# Designing a minibinder for a DUF2635 domain-containing protein

The target is a DUF2635 domain-containing protein from Betaproteobacteria.

Target sequence: MRVLAVPGIKVPKEEQPRDYITDTPPEGEPGFTVPDTAYYLRRIADGDLVEVVAADVAPVVKPKKGA

Starting binder sequence: QPFPEQFKNIKDPKIRRQVIRQFEKQDEAFEKGKLSKKEFLKLMKQAMSVVKNDKRLRRKVEDYFYLNAISLLQAKGYNVMPSDPGRIDLILQQ

The predicted pose of the binder on its target:
Amino acid sequence: MRVLAVPGIKVPKEEQPRDYITDTPPEGEPGFTVPDTAYYLRRIADGDLVEVVAADVAPVVKPKKGA
Amino acid sequence: QPFPEQFKNIKDPKIRRQVIRQFEKQDEAFEKGKLSKKEFLKLMKQAMSVVKNDKRLRRKVEDYFYLNAISLLQAKGYNVMPSDPGRIDLILQQ
């Protein structure tokens, strides 16, 4: 699944905790690609991560068109 | 410290500071070479008891306590292969 952190939040990567998922996508990507493990699903449930889709066409935490 | 931003959503600043302090204690024990599996579990349980009334926040504290230990080991040059929070036991065994 592909995710971004909520603005102002940093979420450690499960596989590399010194790296963070931020609110800024990696270069050339709409978000961070992560496995759908319990850790990442919990961070989505916490409201710290949001799932994004390619092109970001569904409603997400960025309610302003594709946000 | 790596985790104050991950817990800034804790509304009670006293609770937030107590949780962050437990992560600081973990860092201090690690820097002194005193972070055994027993000490890690003790510090983690104390941090989780600070937020005992919020099951979601307790789980977040637990998750991040394991990941912080992995981060400290990686900073010391250990080649840790993280996948599940349970892997830290292999690294902290004395």

All structures and binding effects here are computed estimates that only experiments could confirm.

## D to S at position 63

Problem: How does this substitution in the binder's helix 4 affect the starting design?

Solution: It is predicted to destabilize the complex severely, leaving no reliable binding arrangement. Binder D63 lies against target Y39 and forms salt bridges with R42 and R43. Short, neutral serine cannot balance those arginines, which probably explains the loss. The starting design stays.

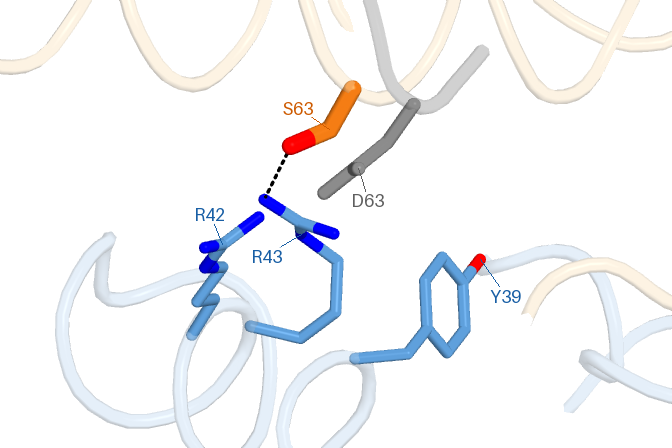
D to S at position 63 near target Y39, R42 and R43, with the old side chain gray, the new one orange and target residues blue. Only one of the repeated predictions is pictured each time, with dashes for its possible hydrogen bonds; the text counts only contacts that most of the models share.

## P to S at position 2

Problem: What follows from placing serine in helix 1?

Solution: It is predicted to be tolerated. Proline and serine both merely graze target Y20, so little seems to be at stake. The variant is not kept.

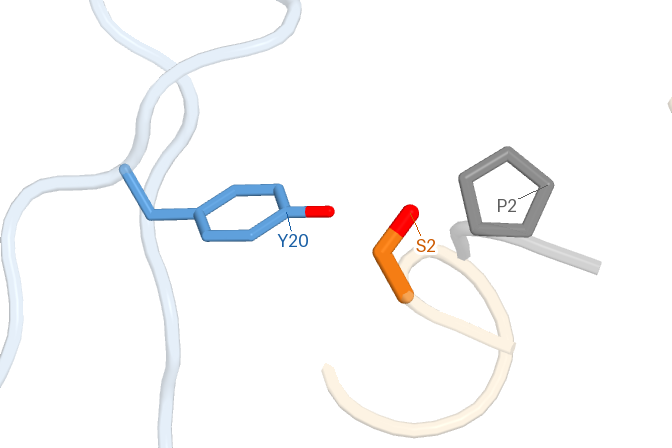
P to S at position 2, beside target Y20.

## R to K at position 56, R to K at 59, K to I at 60, S to G at 83

Problem: How do these substitutions in helix 4 and a later loop fare?

Solution: They are expected to reduce affinity and are dropped. Binder position 56 loses its hydrogen bond to the backbone of target A45, and position 59 eases away from target R42. Isoleucine at 60 contacts target D46 but cannot keep the salt bridge to D48. Position 83 remains unengaged. Lost polar pairings may be responsible, though no substitution is isolated.

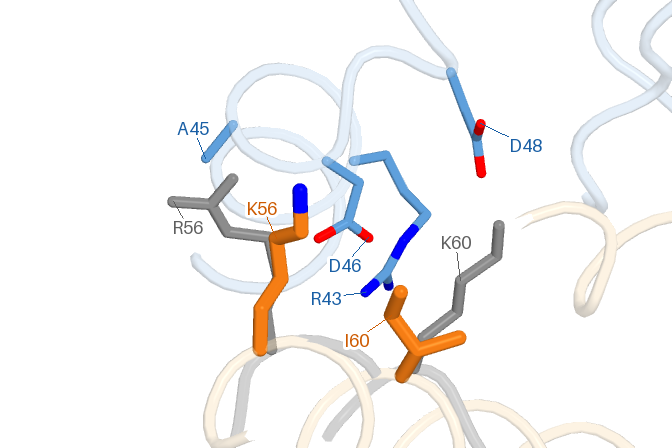
K to I at position 60 and R to K at 56, with target R43, A45, D46 and D48.

## N to I at position 9, D to E at 63, L to E at 67, S to R at 71

Problem: What happens when one loop residue changes along with helix 4?

Solution: By the model, this variant is far less likely to bind, and it has no dependable placement. Binder L67 normally rests against target E14, P17 and Y39. Glutamate there would bring charge to a partly nonpolar patch beside another acid, one plausible cause among several. The starting design remains.

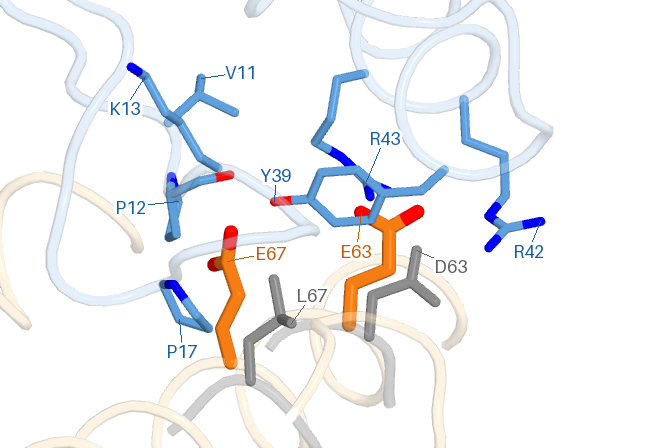
L to E at position 67 and D to E at 63, overlaid on the earlier pose near target P17, Y39, R42 and R43.

## R to S at position 56, K to L at 60, D to K at 63, S to T at 71

Problem: How does the complex respond to this reworking of helix 4?

Solution: The set is predicted to be very damaging and is discarded. No trustworthy complex emerges. Lysine at 63 would face target R42 and R43 with a repelling charge, while leucine at 60 cannot pair with target D48. Either could contribute.

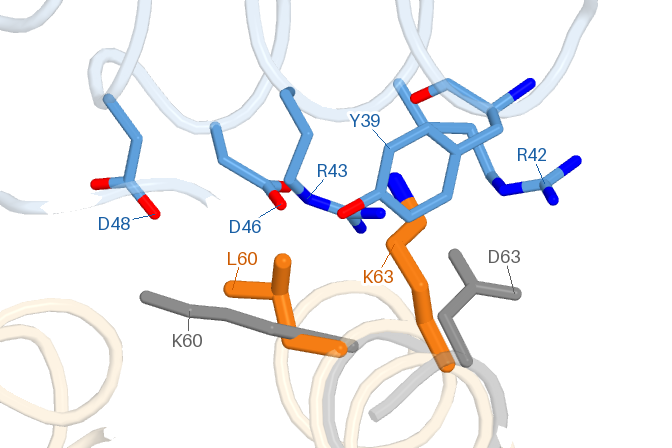
D to K at position 63 and K to L at 60, overlaid on the earlier pose near target R42, R43 and D48.

## P to I at position 2, E to N at 5, Q to Y at 6, K to F at 8

Problem: What comes of altering helix 1 and the loop after it?

Solution: The combination is expected to enhance affinity and becomes the best design so far. The binder gives up its salt bridge to target K10 and its hydrogen bonds to the backbone of target K10 and G8. Instead, binder Y6 leans on target K10, and the unchanged binder F7 meets target K10, P12 and Y20. The new I2, N5 and F8 make no lasting contact. Aromatic packing may outweigh the lost polar bonds, but no single substitution can be credited.

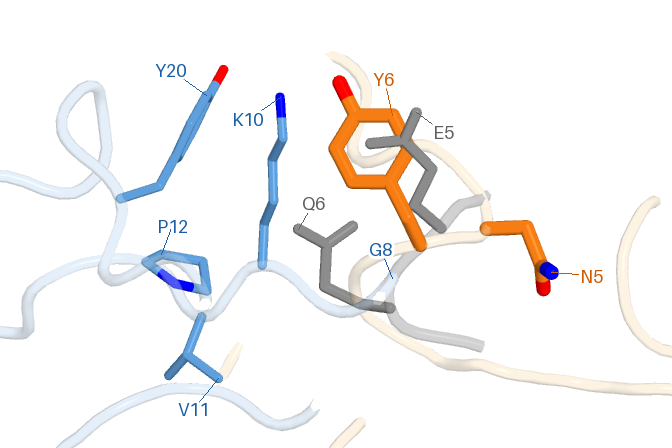
Q to Y at position 6 and E to N at 5, with target G8, K10, P12 and Y20.

## Y to E at position 64

Problem: How does an acid at this helix 4 position compare with the best design so far?

Solution: It is predicted to destabilize the complex greatly and is not kept. The model cannot place this variant with confidence. Binder Y64 nestles among target P12, Y39 and R43, and glutamate presumably cannot replace that broad ring surface.

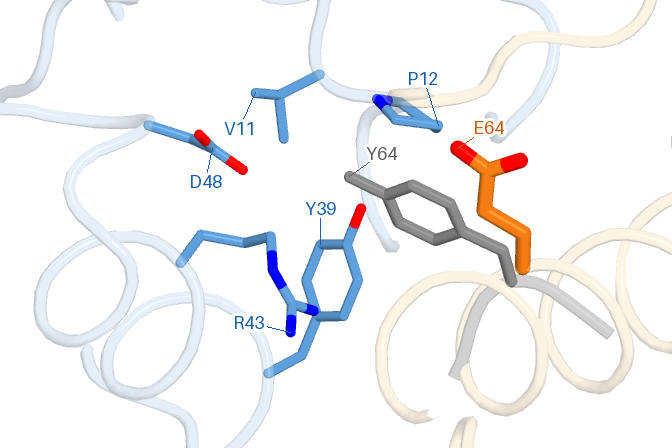
Y to E at position 64, among target P12, Y39 and R43.

## Q to E at position 1, F to R at 3, R to Y at 56, K to Q at 60

Problem: How do these substitutions near the N-terminus and in helix 4 fare together?

Solution: This variant is less likely to bind, by the model, and is set aside. Binder position 1 stays uninvolved, position 3 leaves target P12, and position 56 loses its hold on target A45. Glutamine at 60 trades the salt bridge for hydrogen bonds to target D46 and D48. Binder Y6 and F7 also leave target K10, so the cost may be shared.

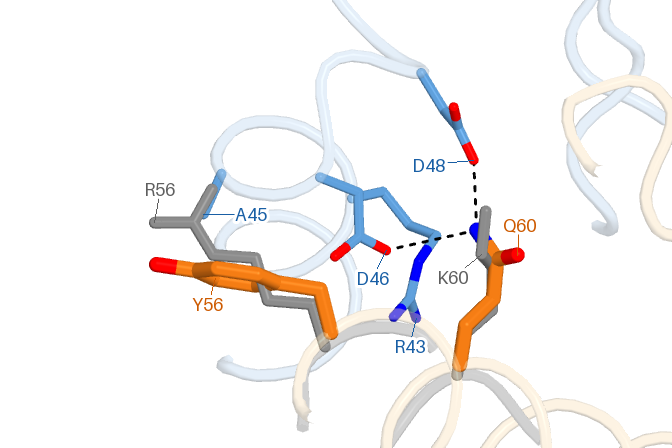
K to Q at position 60 and R to Y at 56, with target R43, A45, D46 and D48.

## P to E at position 4

Problem: What is the effect of exchanging this helix 1 proline for glutamate?

Solution: It is predicted to be highly advantageous, and this variant is now the best design so far. Neither residue holds a steady target contact, but the neighbors rearrange. Binder I2 settles on target K10 and Y20, and binder N5 hydrogen-bonds to the backbone of target G8. Meanwhile binder F3 leaves target P12, and binder Y6 and F7 leave target K10. Removing proline's backbone constraint may let the helix seat better.

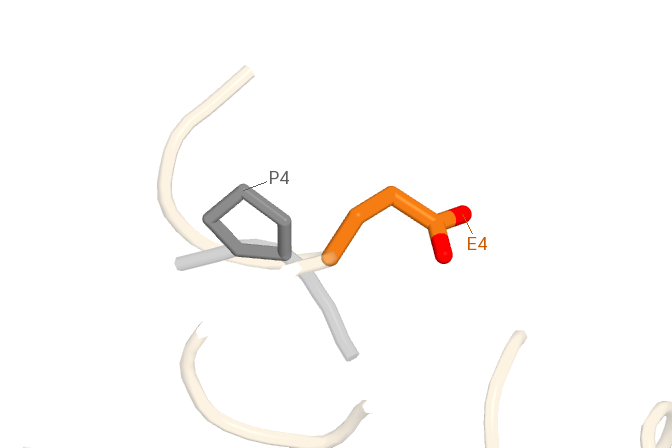
P to E at position 4, with the old binder overlaid on the new pose and no target residue close enough to draw.

## I to A at position 2

Problem: How does a smaller side chain do here in helix 1?

Solution: It is expected to reduce affinity sharply, so I2 stays. Isoleucine covers target K10 and Y20, whereas alanine only brushes K10. Serine was tolerated here earlier, probably because that design drew little from this position.

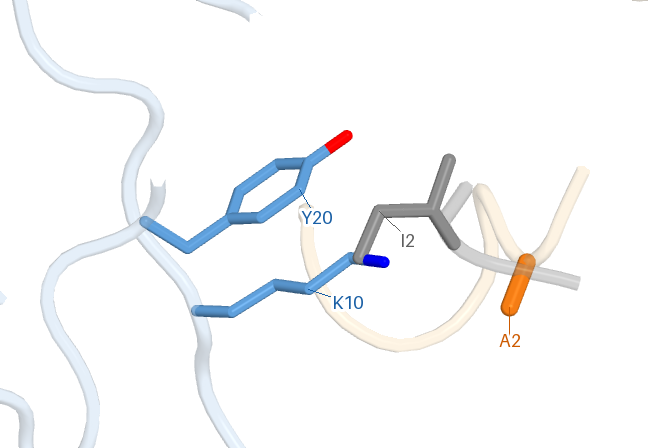
I to A at position 2, beside target K10 and Y20.

## K to Y at position 60

Problem: What does an aromatic ring do at this helix 4 site?

Solution: The model finds the variant much less likely to bind, so K60 stays. Lysine runs along target R43 and forms a salt bridge with D48, while neutral tyrosine only skims them. Binder I2 and N5 also lose contacts. The charge pair may help position the whole binder.

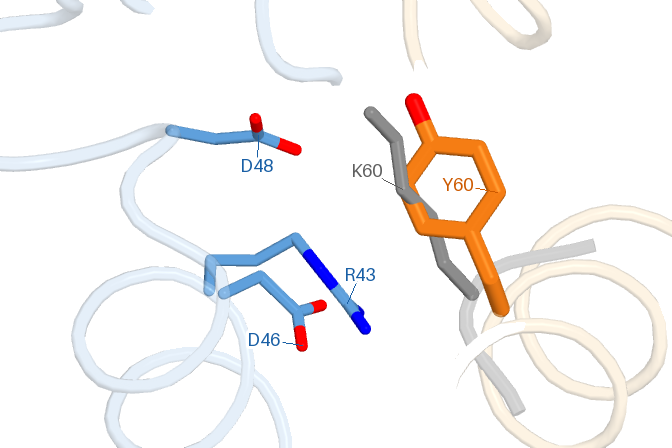
K to Y at position 60, with target R43, D46 and D48.

## I to L at position 2, R to D at 59, D to E at 63, Y to H at 64

Problem: What results from these substitutions across helices 1 and 4?

Solution: They are predicted to be severely damaging and are dropped. Leucine at 2 hardly reaches target Y20, and aspartate at 59 loses touch with target R42 despite its complementary charge. Glutamate at 63 keeps the salt bridges, but histidine at 64 holds target R43 without P12 or Y39. Poorer packing is a likely shared cause.

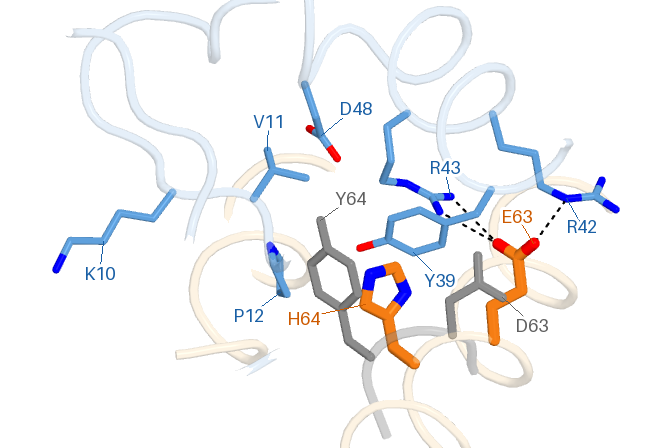
Y to H at position 64 and D to E at 63, with target P12, Y39, R42 and R43.

## R to Y at position 59

Problem: How does removing this positive charge from helix 4 play out?

Solution: The substitution is predicted to destabilize the complex strongly and is not kept. Tyrosine still lies against target R42 and removes a like-charge pairing, so the local contacts do not explain the result. Elsewhere, binder F8 leaves target I9 and binder Q74 leaves target R18, suggesting a wider shift.

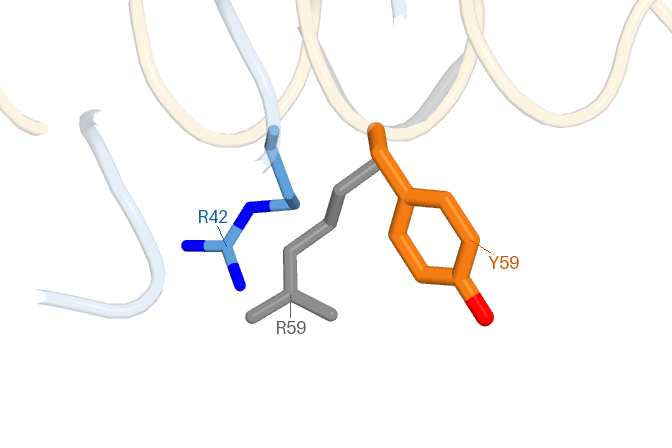
R to Y at position 59, beside target R42.

## R to P at position 59

Problem: What about proline at the same position?

Solution: A large reduction in affinity is expected, so R59 stays. Proline scarcely meets target R42 and R43, and binder F8 and Q74 again lose contacts. It may distort the helix, but tyrosine's result suggests that losing arginine is itself costly.

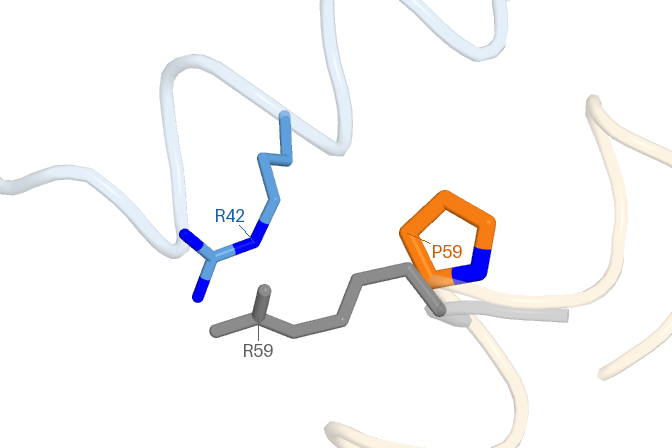
R to P at position 59, beside target R42.

## N to S at position 5, Y to T at 64, L to P at 67, Q to G at 74

Problem: How do smaller residues fare at these helical positions?

Solution: They are predicted to be highly damaging and are discarded. No credible binding arrangement remains. The original residues engage the target at G8 and K10 (binder N5), P12, P17 and Y39 (binder Y64 and L67 together), and R18 (binder Q74). Besides removing contact surface, proline and glycine could weaken helix 4.

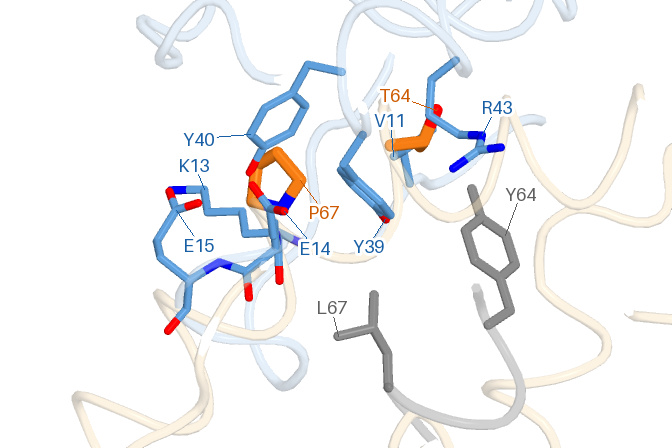
Y to T at position 64 and L to P at 67, overlaid on the earlier pose near target E14, Y39 and R43.

## P to A at position 82

Problem: What happens when this loop proline becomes alanine?

Solution: The change is predicted to be tolerated, though it is not adopted. Proline contacts target E14, E15 and P17, while alanine keeps only E15. Binder S71 moves onto target P17, perhaps compensating.

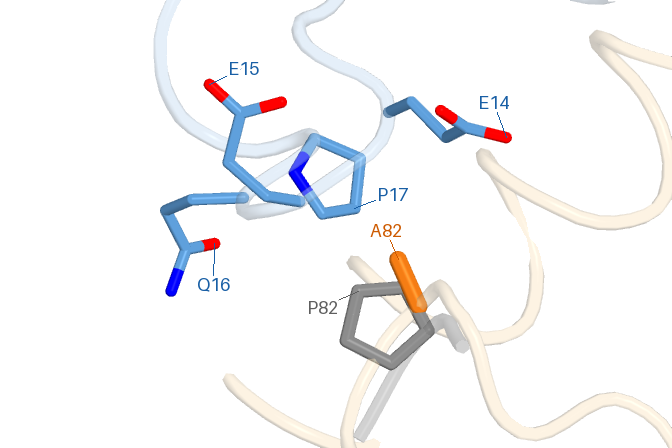
P to A at position 82, with target E14, E15 and P17.

## D to E at position 63

Problem: How does a longer acid behave here on its own?

Solution: Expected affinity is essentially unchanged, and D63 is retained. Glutamate loses the packing against target Y39 but preserves the salt bridges to R42 and R43. Set beside serine's result, this suggests that charge matters more than length. The earlier combinations containing E63 probably owe their losses to other substitutions.

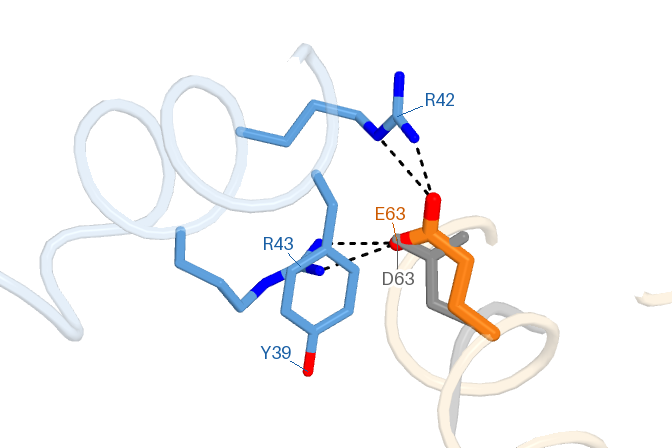
D to E at position 63, with target Y39, R42 and R43.

## Y to Q at position 6, F to L at 8, Y to L at 64, S to D at 71

Problem: What follows from replacing these aromatic residues and adding an acid to helix 4?

Solution: By the model, the variant is far less likely to bind, and it is dropped. Binder position 6 loses target Y20, position 8 slips off target G8 and I9, and position 64 keeps only target P12. Glutamine at 6 hydrogen-bonds to the backbone of target K10, and aspartate at 71 gains a salt bridge to target R18. These apparently cannot offset the lost packing.

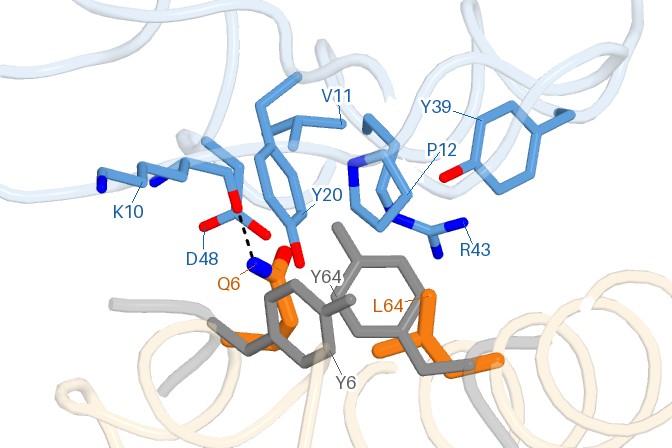
Y to Q at position 6 and Y to L at 64, with target K10, P12, Y20, Y39 and R43.

## Y to W at position 64

Problem: How does a larger ring do at this helix 4 position?

Solution: It is predicted to destabilize the complex markedly, so Y64 stays. Tryptophan retains target P12 but loses Y39 and R43, and binder I2 and N5 shed contacts too. Together with glutamate's result, this suggests that the site needs tyrosine's particular shape.

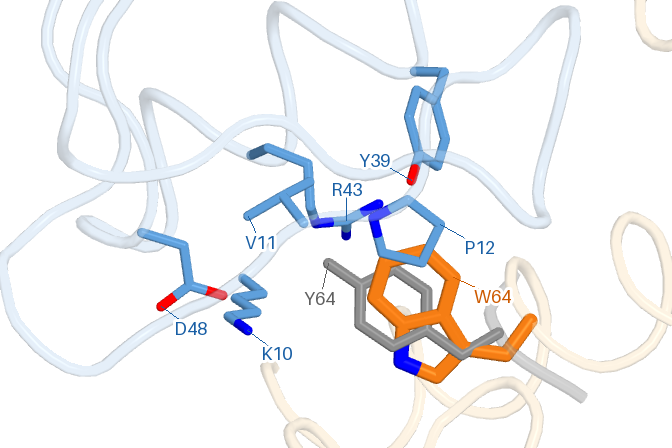
Y to W at position 64, among target P12, Y39 and R43.

## The final design and what the target favors

The best design overall carries P to I at position 2, P to E at 4, E to N at 5, Q to Y at 6 and K to F at 8. It is predicted to bind far better than the start, with a confidently modelled interface.

Final binder sequence: QIFENYFFNIKDPKIRRQVIRQFEKQDEAFEKGKLSKKEFLKLMKQAMSVVKNDKRLRRKVEDYFYLNAISLLQAKGYNVMPSDPGRIDLILQQ

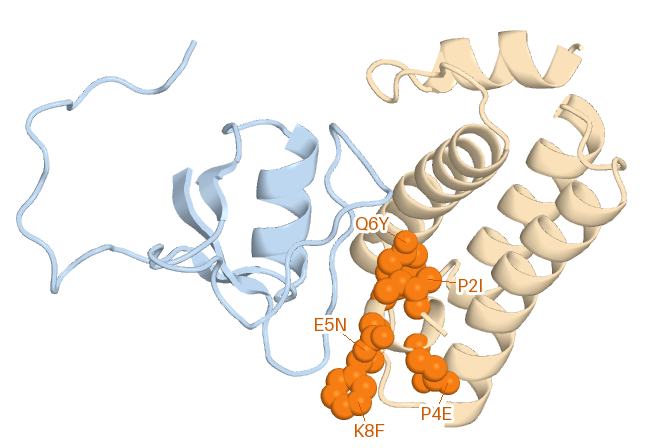
The whole final complex, with the target pale blue, the binder pale orange and side chains that differ from the start as orange spheres.

On helix 4, the predictions favor an acid at 63 for target R42 and R43, lysine at 60 for target D48, and tyrosine at 64 against target P12, Y39 and R43. They also favor arginine at 59, despite the like charge of target R42. Nonpolar L67 covers target P12, P17 and Y39, although it is never varied alone.

Near the N-terminus, they favor glutamate over proline at 4 and, in that setting, isoleucine at 2 against target K10 and Y20. Binder N5 bonds to the target backbone, while binder Y6 and F8 supply aromatic packing, though their separate contributions are untested.

The predictions argue against removing the charges at 59, 60 or 63, shrinking position 2 once it is engaged, replacing tyrosine at 64, or putting proline into helix 4.